Designing a minibinder for an Albugo LYR protein

The starting design is an 86-residue minibinder that lays its first two helices against a mostly helical part of its target, the Complex 1 LYR protein domain-containing protein from Albugo.

Target sequence, possibly a single domain: MNAVNESMRLYCAIHRAAAKMPTKDRINFIRRRLRAEYDTHREETNPDRLRFLHALAATQLETIQIQAKHLTDMLKSH

Starting binder: MKEAILALIEFIEDSAEDEEDEAEDNEDFFEDIMFLLMMIKDFIKKDDLKELKKLLKKIQEYRKIGDYKTAKKLIKKFIKLLEKNV

The binder's F11, F35, L36, M39, I40 and F43 cover a patch that includes target V4, M8, Y11, C12 and Y38. Around it, acidic binder residues pair with target R16, K24, R32 and R35. All structures here are computed, and each effect comes from comparing predicted interfaces rather than from measurement. Every candidate carries swaps in the binder and is judged against the parent sequence, the best design so far.

1. Problem: What does D25Q + F35Y, written here as D25->Q + F35->Y, do? Solution: The pair is predicted to be tolerated, with no real change. Position 25 has no steady partner either way. In helix 2, tyrosine keeps phenylalanine's packing against target Y11 and Y38, and trades contact with R35, D39 and R42 for a hydrogen bond to the Y38 backbone. The parent sequence stays.

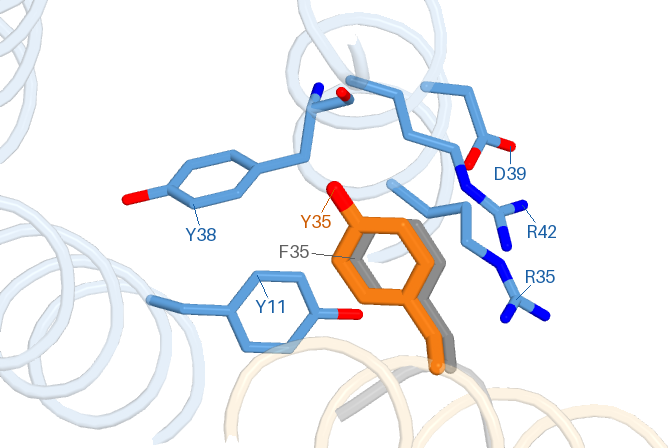
Binder F35->Y, with the old side chain gray, the new one orange, and target Y11, R35, Y38, D39 and R42 blue. These views use one predicted model apiece and draw its polar contacts as dashes; a bond that most other predictions lack is treated as absent in the text.

2. Problem: How does F11->V + F35->Y fare? Solution: It is predicted to be damaging. Tyrosine sits as before, while valine in helix 1 keeps target C12 and H15 but no longer reaches Y11. The lost ring is the likelier cause, though it is not tested alone here.

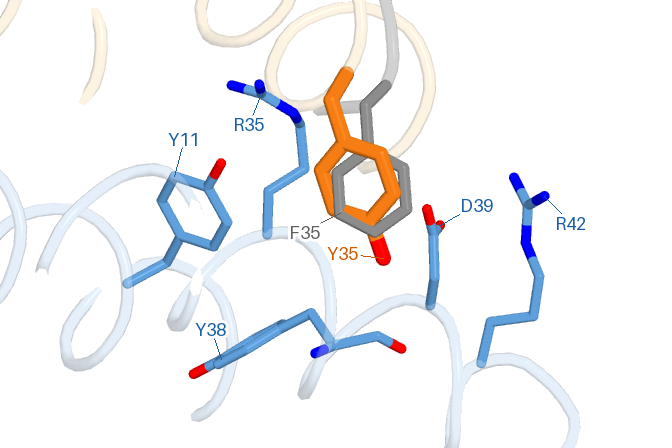
Binder F35->Y beside target Y11, R35, Y38, D39 and R42.

3. Problem: What about L8->K + F43->R? Solution: Severe damage is predicted, and the binder has no reliable placement. Binder L8 grazes target M8 in the parent sequence, and F43 rests on target V4. Charges probably suit this greasy patch poorly, but either swap could be responsible.

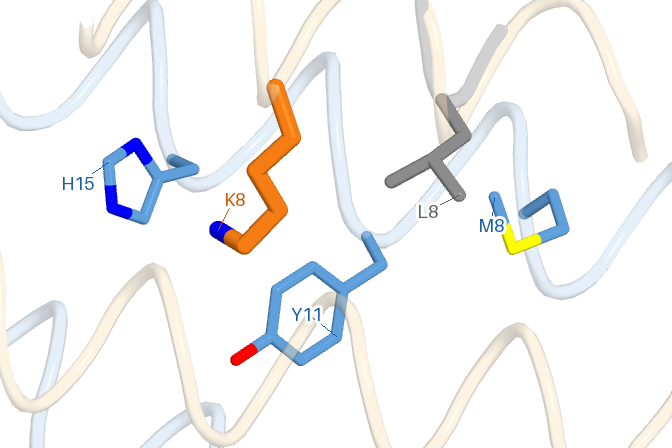
Binder L8->K, overlaid on the earlier design's pose, near target M8, Y11 and H15.

4. Problem: What follows from M1->S + D14->E? Solution: The pair is predicted to be advantageous and becomes the parent sequence. At the binder's tip, methionine's packing against target N5 gives way to serine's light touch on N2 and N5. The longer glutamate keeps the salt bridge from helix 1 to target R16. Neither swap can be credited separately.

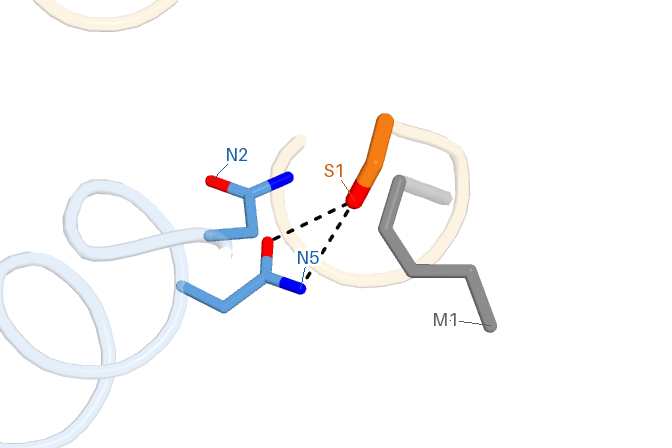
Binder M1->S beside target N2 and N5.

5. Problem: How does D25->E + M39->R compare? Solution: This candidate is predicted to be damaging. Binder D25, which now pairs with target K24, loses that salt bridge as glutamate. M39 nestles against target S7, M8 and Y38, whereas arginine only skims S7, Y38 and R42. Either loss in helix 2 could matter.

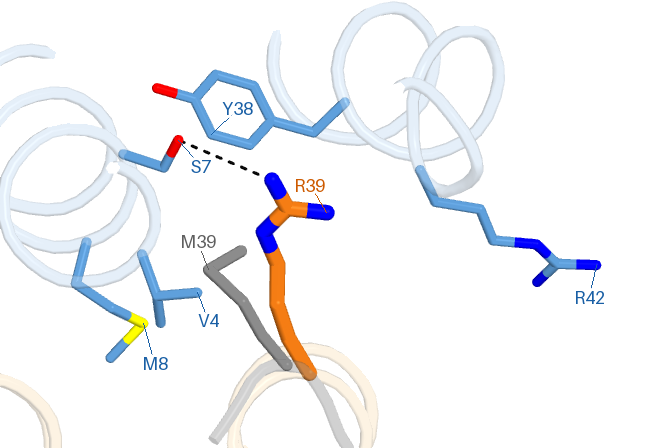
Binder M39->R among target V4, S7, M8, Y38 and R42.

6. Problem: What happens with S1->R? Solution: The prediction is a damaging effect. Arginine brushes target N5 but not N2, and the backbone hydrogen bond between binder A4 and target N5 disappears. A long, charged residue may unsettle the start of helix 1.

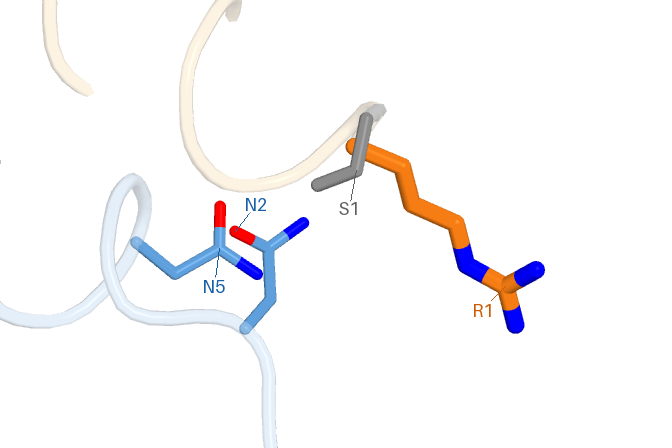
Binder S1->R beside target N2 and N5.

7. Problem: And F11->A + D32->I? Solution: These swaps are predicted to be highly damaging, leaving the binding arrangement uncertain. They remove both the ring lying on target C12 and H15 and the carboxylate bonded to target Y11, H15 and R35, so the blame cannot be divided.

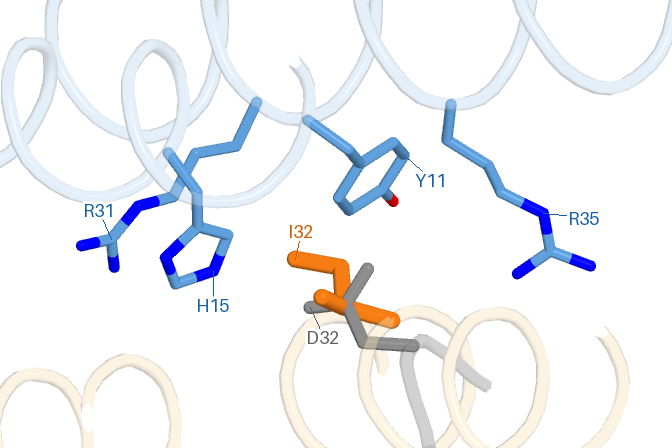
Binder D32->I near target Y11, H15, R31 and R35.

8. Problem: What does F11->L do alone? Solution: It is predicted to be damaging. Leucine retains target C12 but loses H15, and binder D32 loses its hydrogen bond to target Y11. Binder F29 picks up H15, apparently without compensating. The broad ring seems to fill this spot better than a smaller hydrophobic group.

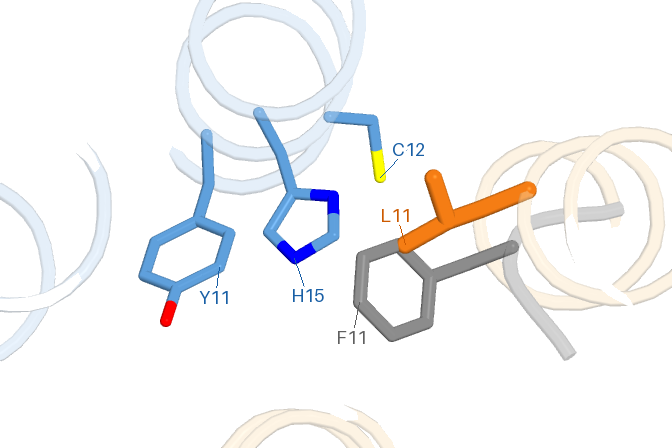
Binder F11->L beside target Y11, C12 and H15.

9. Problem: How does L8->V + F35->Y perform? Solution: The combination is predicted to be damaging. Valine sits more closely on target M8, but tyrosine gives up target D39. Binder A4, A7 and F43 also lose their respective contacts with target N5, M8 and V4, suggesting that this end of the interface shifts.

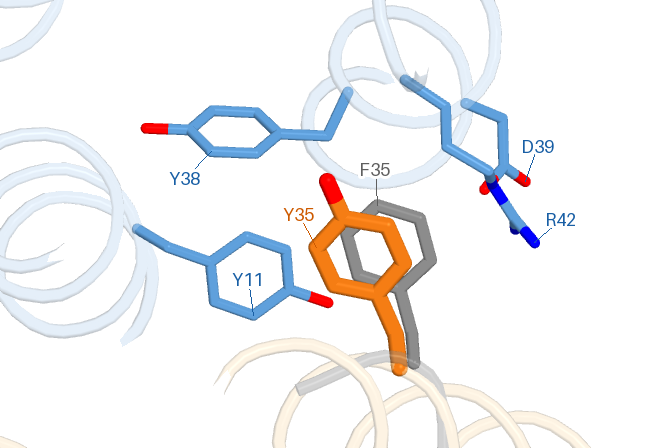
Binder F35->Y beside target Y11, Y38, D39 and R42.

10. Problem: What is the effect of S1->A? Solution: A damaging one is predicted. Alanine loses only a faint contact with target N2, which explains little. Since arginine also falls short, serine's hydroxyl may matter, perhaps by capping helix 1.

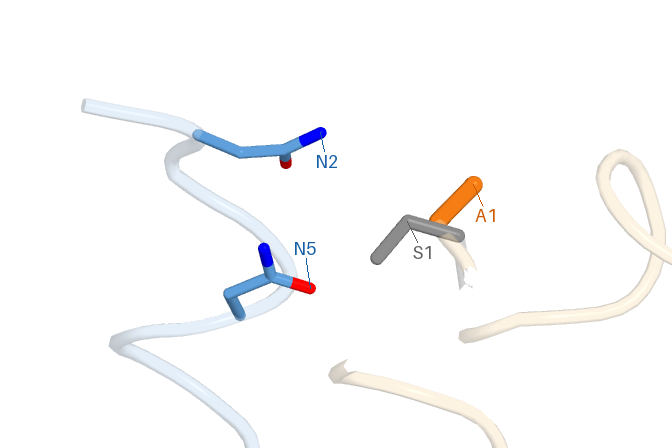
Binder S1->A beside target N2 and N5.

11. Problem: Where does E3->D + D28->G lead? Solution: The pair is predicted to be tolerated, without gain, and is not kept. Before and after, binder position 3 just grazes target N5 and position 28 just grazes target R35. The salt bridge from binder D25 to target K24 goes at no evident cost.

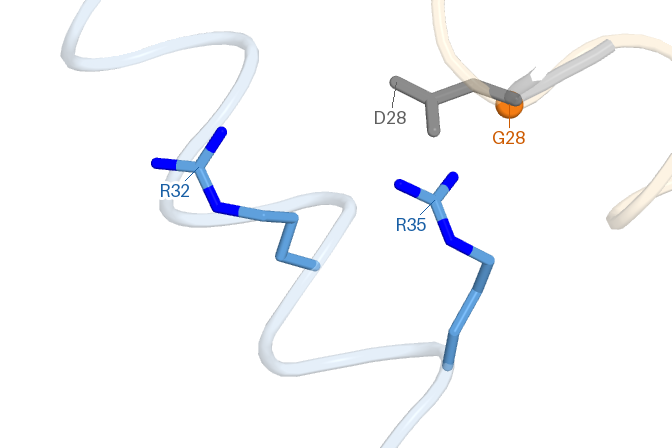
Binder D28->G near target R32 and R35.

12. Problem: What about D28->T? Solution: This swap is predicted to be neutral, so the parent sequence stands. Threonine meets target R35 as lightly as aspartate does, although binder A4 loses its bond to target N5. A charge at this helix 2 position appears optional.

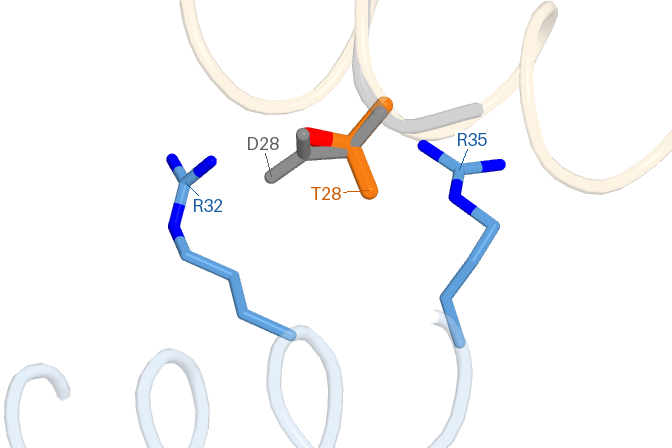
Binder D28->T near target R32 and R35.

13. Problem: How does F35->L fare? Solution: It is predicted to be strongly advantageous and joins S1 and E14 in the new parent sequence. Leucine keeps target Y11 and Y38, releases D39 and packs against R35, which binder E31 now also leans on. A compact, branched side chain probably fits between the tyrosines and the arginine's hydrocarbon stem better than a rigid ring.

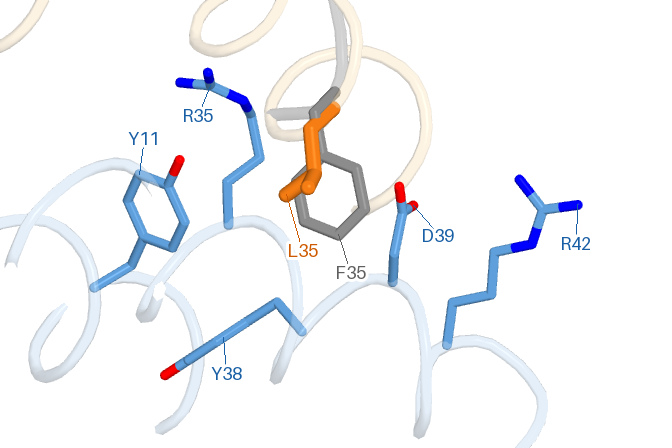
Binder F35->L among target Y11, R35, Y38, D39 and R42.

14. Problem: What does E31->K do? Solution: The charge reversal is predicted to be tolerated, with no benefit, and is not carried forward. Lysine loses the salt bridge to target R35 but still lies against it, suggesting that this bridge adds little.

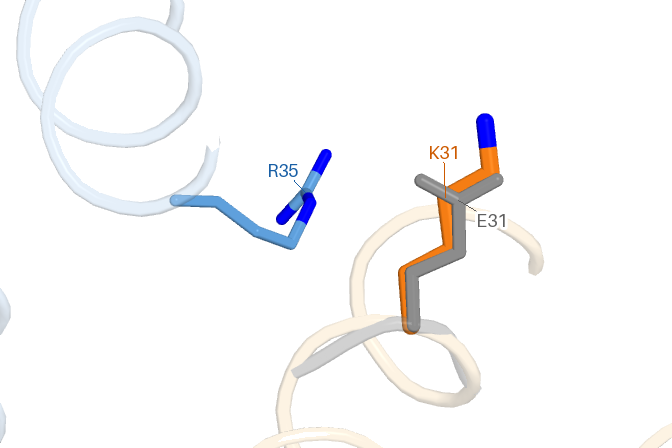
Binder E31->K beside target R35.

15. Problem: And D21->E? Solution: The predicted effect is neutral, and the parent sequence remains. Neither acid makes lasting contact with the target from this binder loop.

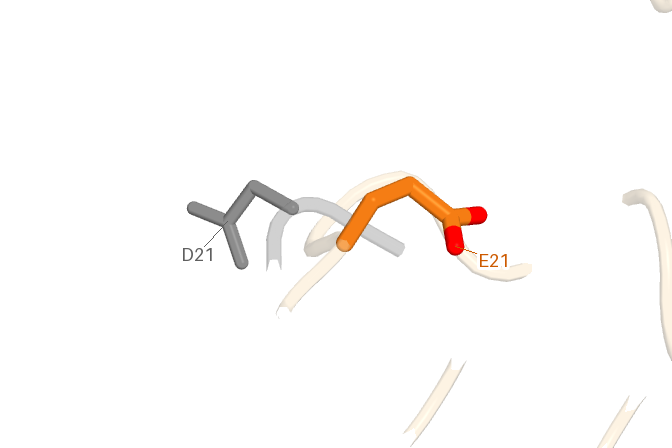
Binder D21->E, with no target residue near enough to draw.

16. Problem: What comes of L35->Q + L36->K? Solution: The pair is predicted to be severely damaging, and no dependable complex emerges. Binder L35 covers target Y11, R35 and Y38, while L36 covers M8 and Y11. Polar replacements probably disrupt the hydrophobic center, though their separate effects are unknown.

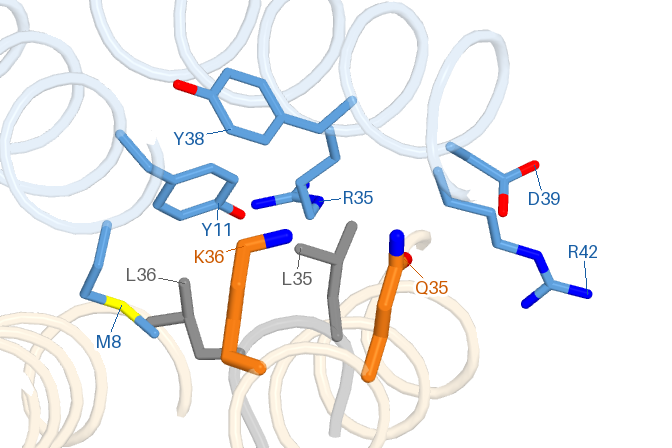
Binder L35->Q + L36->K near target M8, Y11, R35, Y38, D39 and R42.

17. Problem: What does D32->I do alone? Solution: It is predicted to be highly damaging. Isoleucine rests against target Y11 and R35 but cannot reproduce aspartate's hydrogen bonds to Y11 and H15 or its salt bridge to R35. Binder L35 also loses target Y11 and R35, and D25 loses K24. The carboxylate seems to organize this region.

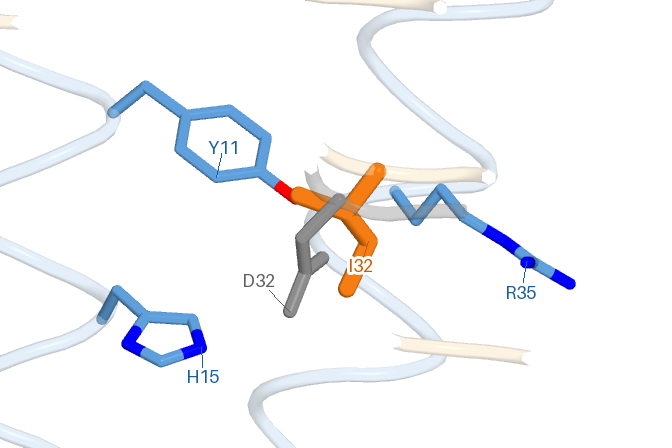
Binder D32->I beside target Y11, H15 and R35.

The best design is candidate 13, which combines M1->S + D14->E + F35->L. Its interface is modelled with confidence and predicted to be far better than the starting one.

Final binder: SKEAILALIEFIEESAEDEEDEAEDNEDFFEDIMLLLMMIKDFIKKDDLKELKKLLKKIQEYRKIGDYKTAKKLIKKFIKLLEKNV

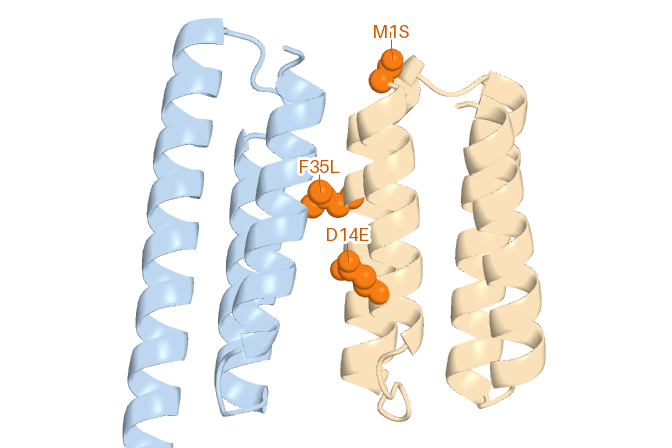
The final complex, with the target pale blue, the binder pale orange, and side chains that differ from the start as orange spheres.

For this target, the predictions favor a hydrophobic center with a precisely placed acid. The clearest preferences in the binder are leucine at 35 against target Y11, R35 and Y38, phenylalanine at 11 over target Y11, C12 and H15, and aspartate at 32 bonding to target Y11, H15 and R35. Binder L36, M39, I40 and F43 extend the nonpolar surface across target M8 and V4. Serine is favored at binder position 1, and E14 pairs with target R16, although its own benefit is not isolated. Binder positions 3, 21, 28 and 31 accept the swaps tried.

The predictions argue against shrinking binder F11, making position 32 hydrophobic, or returning to a ring at 35. They also discourage polar or charged residues at binder positions 8, 35, 36, 39 and 43, though that evidence comes from paired swaps.